The surface this antibody Fv covers on its target, a carbohydrate-binding protein, is mostly loops, with a short stretch of strand to one side. It is rich in aspartate, but also offers a tyrosine, a proline, a tryptophan and an arginine. All structures and binding effects described here come from computation, not measurement.

The target reads: MSHYRSNYALVEFGELLADREGALDVPWATFAGDESTEQTFEVPVDGAVDGYVTVQALDVDAYGHEILVNGDPLSGFDIPPASGWQSWMDVMTGATLHEGENTIQVRRDTDSRDAFVVGTVRVNWREPVA

The starting Fv reads: VH: QVQLQESGPGLVAPSQSLSITCTVSGFSLTSYPVNWVRQPPGKGLEWLGMIFGNGYTMYNSALKSRLSISKDNSKSQVFLKMNSLHTDDTARYYCARMKSSYLDYWGQGTTLTVSS VL: DIVLTQSPASLSASVGETVTITCRASGNIKYLLAWYQQKQGKSPQLLVYYADKLADGVPSRFSGSGSGTQYSLKINSLQPEDFGSYYCQHLRVLPWTFGGGTKLEIK

This is the structural model for those sequences.
Amino acid sequence: MSHYRSNYALVEFGELLADREGALDVPWATFAGDESTEQTFEVPVDGAVDGYVTVQALDVDAYGHEILVNGDPLSGFDIPPASGWQSWMDVMTGATLHEGENTIQVRRDTDSRDAFVVGTVRVNWREPVA
Amino acid sequence: QVQLQESGPGLVAPSQSLSITCTVSGFSLTSYPVNWVRQPPGKGLEWLGMIFGNGYTMYNSALKSRLSISKDNSKSQVFLKMNSLHTDDTARYYCARMKSSYLDYWGQGTTLTVSS
Amino acid sequence: DIVLTQSPASLSASVGETVTITCRASGNIKYLLAWYQQKQGKSPQLLVYYADKLADGVPSRFSGSGSGTQYSLKINSLQPEDFGSYYCQHLRVLPWTFGGGTKLEIK
């Protein structure tokens, strides 16, 4: 138990996911369309476990949106609808972190007409120390 | 194939408590929320509440004081508990899987009769 | 709570006719509306999601439309298997409420 420590990475998206530019009045966000940019983060050691993400999102109307880690959608990830800013946490079921460069991306449910901003995403894990 | 199946006591006296089990197959309870909906005889549908993949729950505010939803992911079971039953609670009770904000698969339902 | 008012409450129509069922919301639900069909003695089945998207396996004679507070389900060229009850449901804000239902009887 005490041979693992917590660690994290922050990923700053600031991206509007929507079917059209200007779908929300958010001039500070970058329009991304159906998929965010693919962002990278570093995991400094092999053997990371117990991963989870915390997502900051604005104006989510529909569930079905996805977070992909290393190209794999997270199992069970559903951002609940909420007006305004929210923060939602889910476990990285179905995705594996590896030493070195990892990727994260957000995908809009294209069956929906939803428009939302993904803000900061925090990736958390535990890693070996000794 | 995706399947949901409800099982419950059938007949319960007023003021007692209800416990209904929804057993699912063909999907993981960590991947999809499950909702509970009831239908009194000859009447429409009423949403009761739901449990998300991460275990968070939400309830119909009119019934919240009497409802509890829980699950056991390893047994693929979702549980509905309702206290202080009235004859008005007589209904067919359904569990349903939620995908993309909608209830895409429903169980067959189980009938609860609240009668003395 | 958002109240959904369906009209009509009951409807009789002949095979081959086209019918429209309406669902009015007491507040803006932004296309977050589903339609379910419930045949006599059976559980509900999803027909339409996001106001106008057909669920898998649903015949193309069904179509949904609407936005804001007004929504419709249209059934072209009614078939004998279409009789039963139809319910709308919103999923914009909790609690997720259903409309009162429309009973469709085939003459």

Numbering runs sequentially along each chain, without an antibody scheme. At the start, heavy-chain F52 rests against the target's Y63, P80 and W88, with heavy-chain M98 and S101 also meeting Y63, and heavy-chain N54 and Y56 meeting W88. The light chain covers the more polar loops, where its K30 forms a salt bridge with target D61 and its D52 another with target R113.

The first variant makes heavy-chain F52Y, adding a hydroxyl to the ring that touches target Y63, P80 and W88. Grafting it onto the starting design loosens the predicted grip. No reliable pose emerges, but a hydroxyl may be costly to bury among these largely nonpolar rings.

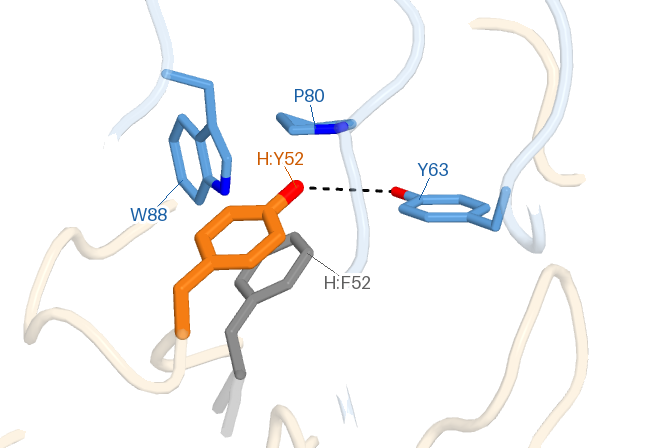
Heavy-chain F52Y, with the old side chain in gray, the new one in orange, and target Y63, P80 and W88 in blue. Only one of the repeated predictions is pictured each time, with dashes for its possible hydrogen bonds; the description keeps to bonds found in a majority of the models.

Next come heavy-chain G53S and light-chain L32P and R92K. The glycine has no steady contact, the leucine lies against target D61, and the arginine grazes target D61 and P81. Together the changes decrease predicted affinity. The pose is uncertain, and although proline could distort the light-chain loop, its effect cannot be separated from the others.

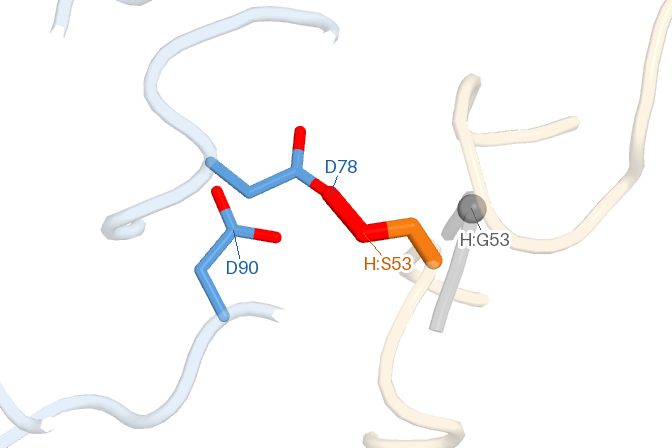
Heavy-chain G53S, shown with target D78 and D90.

Heavy-chain T30V replaces a threonine that skims target S75 and G76, while light-chain Y31V replaces a tyrosine that leans on target R113 and hydrogen-bonds to the backbone of R113 and D114. Carrying both, the modelled complex appears less stable than the running best. Its contacts are unresolved, though valine has neither the tyrosine's reach nor its hydroxyl.

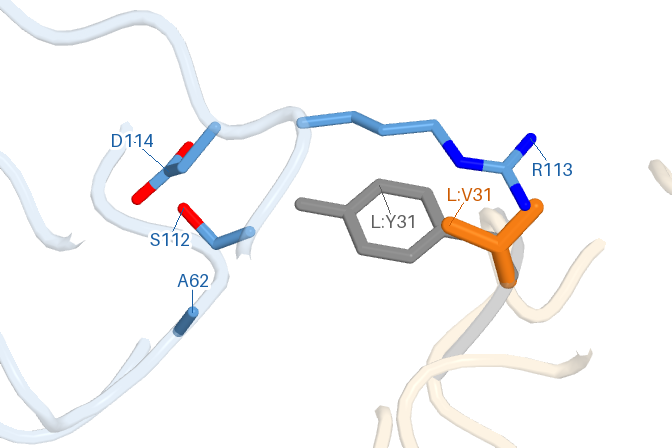
Light-chain Y31V, laid onto the earlier pose, with target A62, S112, R113 and D114.

Light-chain L32K puts a positive charge where leucine touches target D61. The predicted outcome for engagement of the target is a loss. One might expect a salt bridge, but no dependable pose supports one. Perhaps leucine's packing matters more, since light-chain K30 already pairs with that aspartate.

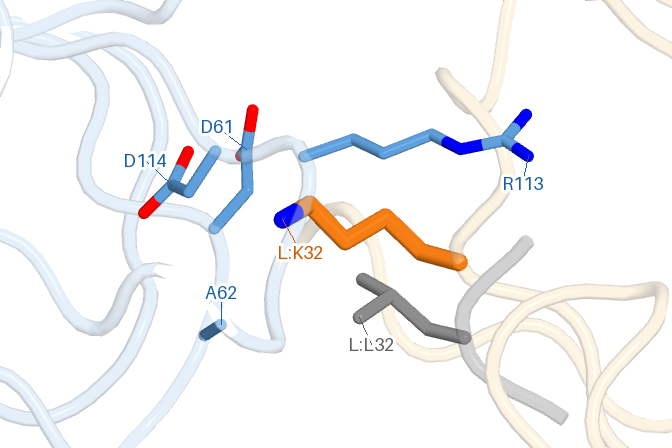
Light-chain L32K, with target D61, A62, R113 and D114.

Light-chain Y50E exchanges a ring for an acid, where the tyrosine contacts target A62, D111 and S112 and hydrogen-bonds to D109. Grafting it on improves the predicted grip, and this becomes the running best. The glutamate hydrogen-bonds to target S112 and makes both a salt bridge and backbone-mediated hydrogen bonds with R113, so pairing with that arginine plausibly explains the gain. Elsewhere, heavy-chain S100 takes over from S101 in bonding to the backbone of target Y63. Light-chain K53 reaches the backbone of target D111, though it also comes close to the like charge of R113.

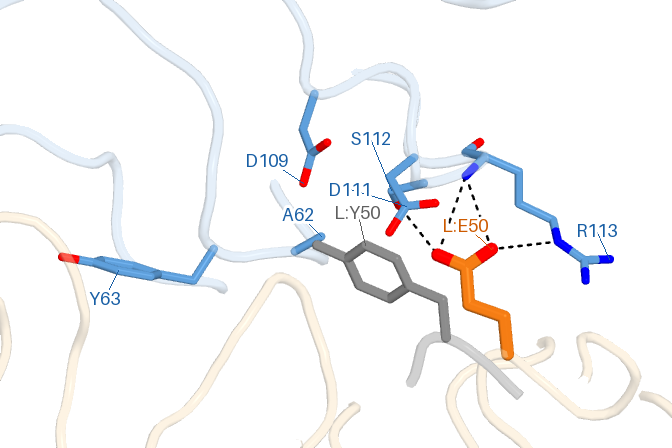
Light-chain Y50E, with target A62, D109, D111, S112 and R113.

On this background come heavy-chain F52L and light-chain Y31W and L91Y. The phenylalanine now touches target Y63 and P80, the tyrosine still holds R113 and D114, and the leucine only brushes D61. These changes decrease the computed affinity. Heavy-chain L52 keeps target Y63 but loses P80, light-chain W31 lies against target R113 and D114 without the old hydrogen bonds, and light-chain Y91 stays peripheral. New contacts from heavy-chain M50 to target Y63 and heavy-chain N54 to target D90 apparently do not compensate. The lost packing on proline is a reasonable suspect, but is not isolated.

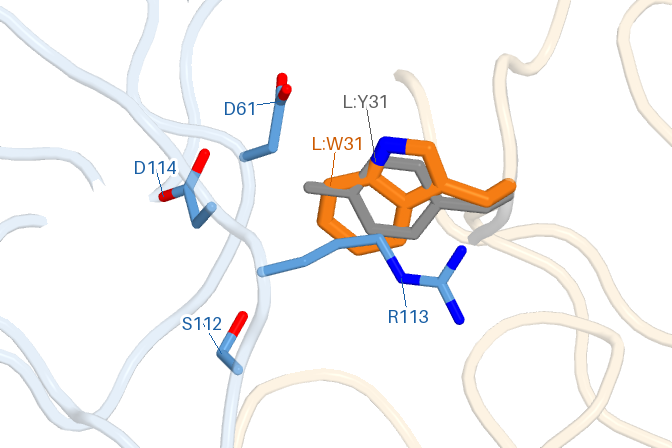
Light-chain Y31W, with target D61, S112, R113 and D114.

Another variant combines heavy-chain T30F and G53F with light-chain Y31H. In the running best, the threonine hydrogen-bonds to target S75 and G76, the glycine's backbone to Y63, and the tyrosine to the backbone of R113 and D114. With these changes, the modelled complex appears far less stable. It has no well-defined pose, so crowding by the two new phenyl rings is only a guess.

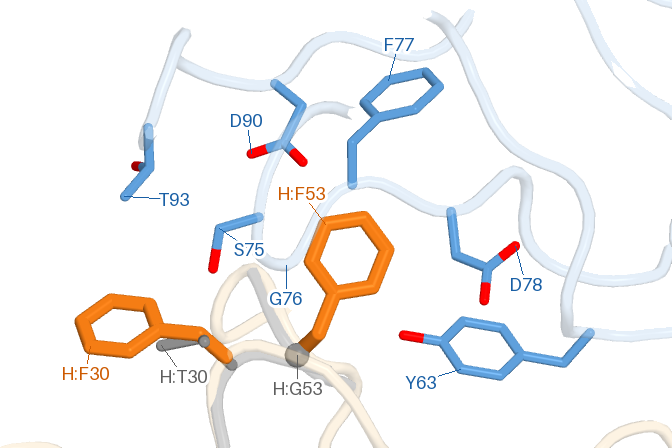
Heavy-chain G53F and T30F, laid onto the earlier pose, with target Y63, S75, G76, D78 and D90.

Heavy-chain F52Y and light-chain Y31W are then paired, altering the rings that meet target Y63 and P80 on one side and R113 and D114 on the other. The predicted outcome is a large loss of engagement. No contacts can be read with confidence, but the result agrees with the earlier loss from heavy-chain F52Y alone.

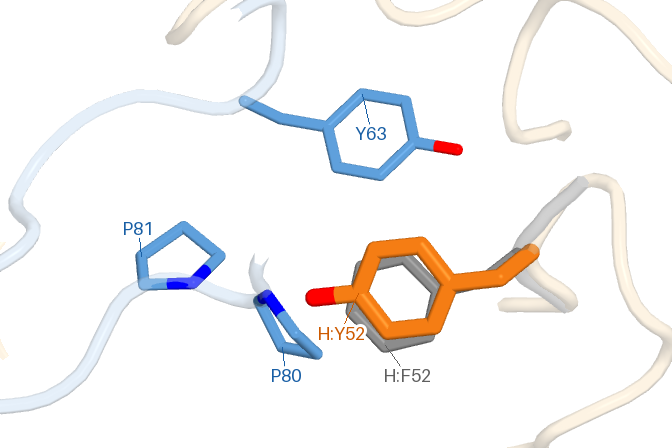
Heavy-chain F52Y, laid onto the earlier pose, with target Y63, P80 and P81.

Heavy-chain N54K and S100E add charges where the asparagine touches target D90 and the serine shares a backbone hydrogen bond with target Y63. Grafting them onto the running best greatly loosens its predicted grip. The arrangement is uncertain, though a glutamate here could be repelled by target D109 and D111.

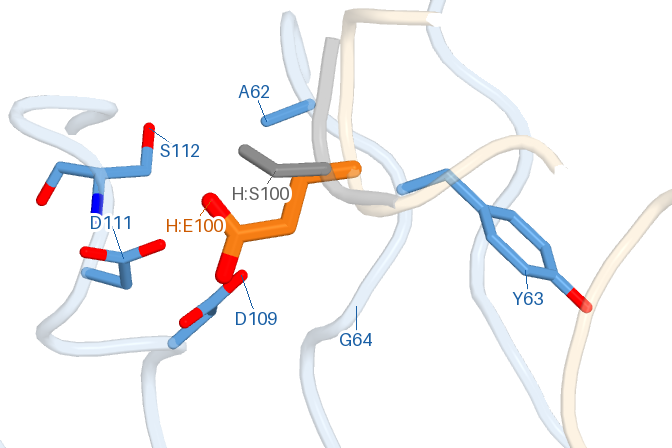
Heavy-chain S100E, laid onto the earlier pose, with target Y63, D109 and D111.

Light-chain Y31S and L32R replace the tyrosine on target R113 and D114 and the leucine on target D61. The pair sharply decreases predicted affinity, and no trustworthy pose results. As with lysine, a positive charge at light-chain position 32 brings no evident benefit, and serine would leave much of the tyrosine's footprint bare.

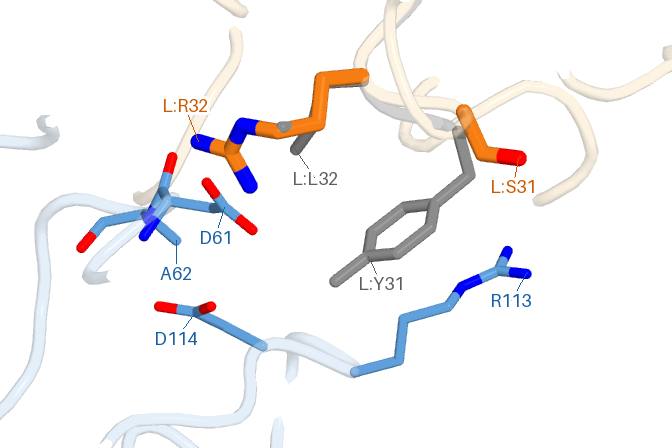
Light-chain L32R and Y31S, laid onto the earlier pose, with target D61, A62, R113 and D114.

Heavy-chain N54T comes with light-chain K30Y and Y31Q. The old residues supply, respectively, packing on target D90, the salt bridge to D61, and the backbone bonds to R113 and D114. Carrying all three changes, the computed complex appears far less stable than the running best. Its geometry is unsettled, but tyrosine cannot replace the lysine's charge, which may account for part of the loss.

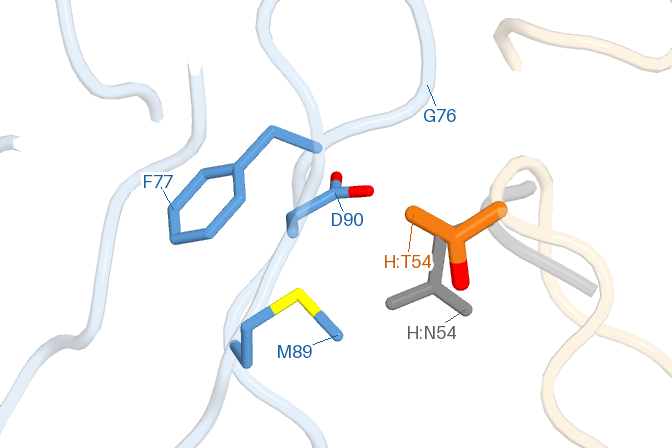
Heavy-chain N54T, laid onto the earlier pose, with target G76, F77, M89 and D90.

The next variant makes heavy-chain M98L and light-chain Y31W and E50Y. The methionine hardly reaches target Y63, the tyrosine holds R113 and D114, and the glutamate engages S112 and R113. The predicted outcome is an improvement, giving a new running best. The pose shifts, with heavy-chain L98 settling against target Y63 and light-chain W31 spreading over target A62, S112, R113 and D114. The restored light-chain Y50 regains its packing and its hydrogen bond to target D109. Heavy-chain S101 again bonds to the backbone of target Y63, while light-chain K53 trades its hydrogen bond with target D111 for packing and leaves R113.

Broader packing may outweigh the lost salt bridge, though no single change can take the credit. Both earlier variants with this tryptophan also altered heavy-chain F52, which could explain their different fate.

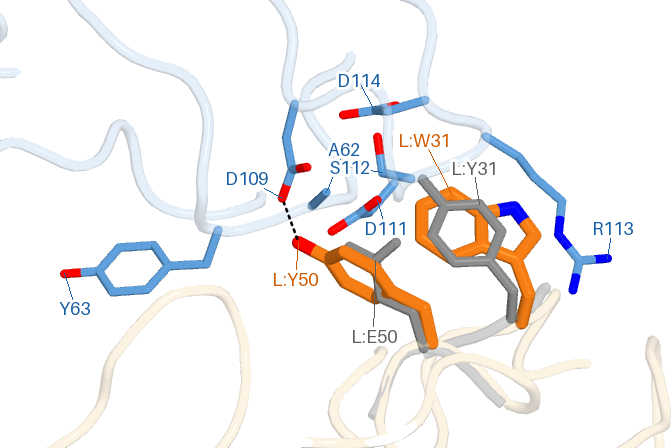
Light-chain E50Y and Y31W, with the old binder laid onto the new pose, beside target A62, D109, D111, S112, R113 and D114.

Heavy-chain P33I and G53S follow, replacing a proline that touches target Y63 and a glycine with no steady partner in this pose. Grafting them on greatly improves the predicted grip, and both are kept. The isoleucine reaches target Y63 and D78, and the serine sits against target G76 and hydrogen-bonds to its backbone. Heavy-chain M58 also gains target P80, light-chain L32 gains target A62, and the backbone of light-chain Y50 bonds to target R113. The pair seems to fill spare room and seat the whole Fv more closely. The serine's earlier poor showing may therefore reflect its companions or that background.

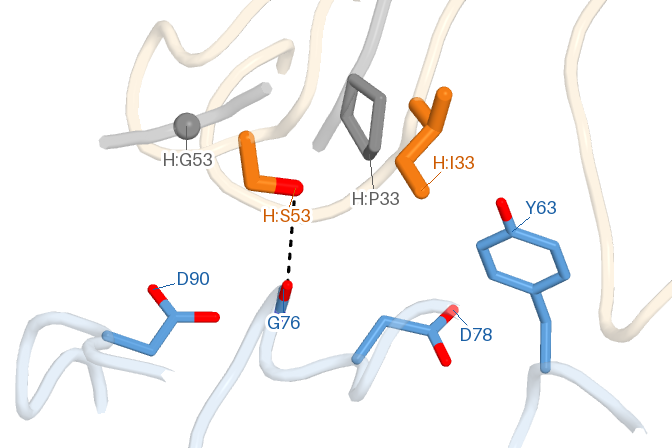
Heavy-chain P33I and G53S, with target Y63, G76, D78 and D90.

Heavy-chain N54V and Y56E face the target's strand, where the asparagine bonds to the backbone of M89 and touches D90, and the tyrosine lies on W88. The changes markedly decrease predicted affinity. Valine still touches target D90 and glutamate W88, but the hydrogen bond is gone, as are the contacts of heavy-chain I33 with target D78 and light-chain K53 with target D111. Valine's side chain cannot hydrogen-bond, and an acid is probably a poorer partner for tryptophan than a ring is.

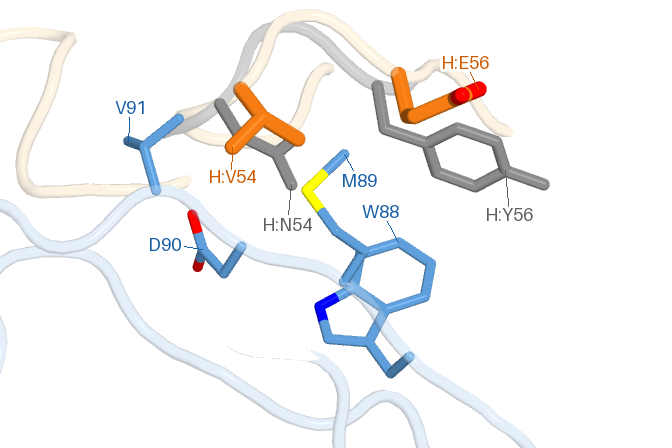
Heavy-chain N54V and Y56E, with target W88, M89, D90 and V91.

Heavy-chain S31D replaces a serine hydrogen-bonded to target S75, and light-chain A51T an alanine at the fringe of target R113. Carrying both, the modelled complex appears more stable and becomes the running best. The aspartate only grazes target S75 and G76, and the threonine stays marginal. Light-chain L32 loses target A62, and light-chain Y50 its backbone bond to target R113. The contacts do not explain this gain.

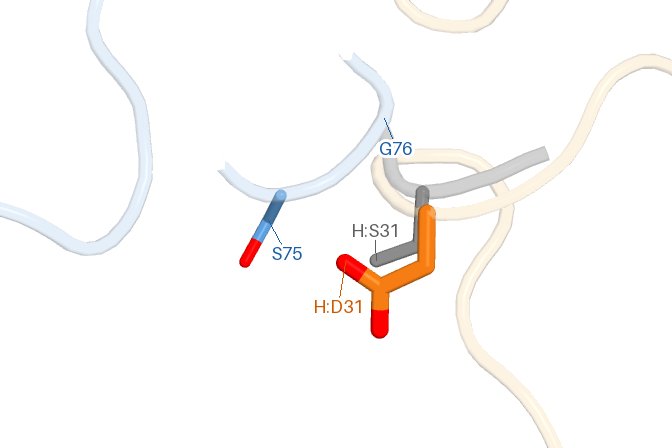
Heavy-chain S31D, with target S75 and G76.

Heavy-chain I33D puts an acid where isoleucine rests on target Y63. The predicted outcome is a large loss of engagement. The aspartate finds no steady partner and heavy-chain N54 loses a hydrogen bond to target D90, although light-chain L32 regains target A62. Lost nonpolar packing is the likely cause, perhaps compounded by repulsion from target D78.

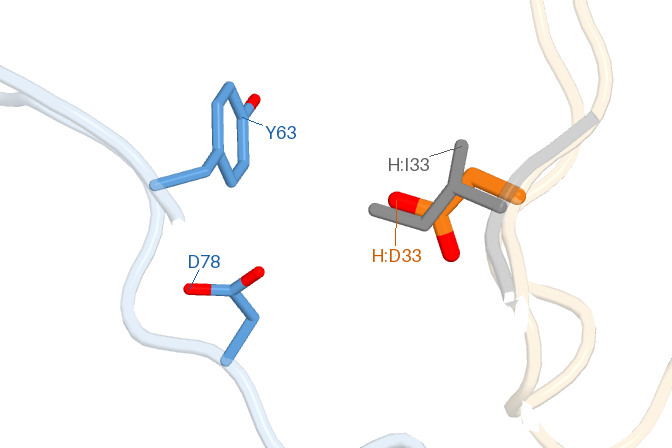
Heavy-chain I33D, with target Y63 and D78.

The best design overall thus carries heavy-chain S31D, P33I, G53S and M98L and light-chain Y31W and A51T, with light-chain position 50 back at tyrosine. It is predicted to bind far better than the start, through a confidently modelled interface.

Its sequence is: VH: QVQLQESGPGLVAPSQSLSITCTVSGFSLTDYIVNWVRQPPGKGLEWLGMIFSNGYTMYNSALKSRLSISKDNSKSQVFLKMNSLHTDDTARYYCARLKSSYLDYWGQGTTLTVSS VL: DIVLTQSPASLSASVGETVTITCRASGNIKWLLAWYQQKQGKSPQLLVYYTDKLADGVPSRFSGSGSGTQYSLKINSLQPEDFGSYYCQHLRVLPWTFGGGTKLEIK

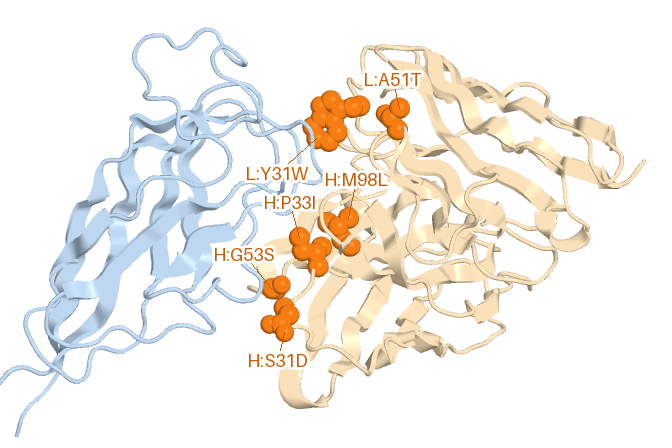
The final complex, with the target in pale blue, the binder in pale orange, and side chains that differ from the start as orange spheres.

The predictions favor a nonpolar cradle for target Y63, built from heavy-chain I33, F52 and L98 and light-chain W96, with heavy-chain F52, Y56 and M58 covering target P80 and W88. Around it they favor small, neutral polar residues: heavy-chain S53 at target G76, and heavy-chain N54, S100 and S101 bonding to target D90, D109 and the Y63 backbone, respectively. On the light chain they favor a large aromatic at 31, leucine at 32, and K30 and D52 paired with target D61 and R113. Light-chain position 50 can use tyrosine or glutamate, depending on the accompanying residues.

The clearest things to avoid are an acid at heavy-chain 33, a hydroxyl on heavy-chain F52 and lysine at light-chain 32, each tested alone. Combined changes also caution against bulky rings at heavy-chain 30 and 53, charges at heavy-chain 54, 56 and 100, and smaller residues at light-chain 31. Acidic as this surface is, the predictions favor close packing over added positive charge.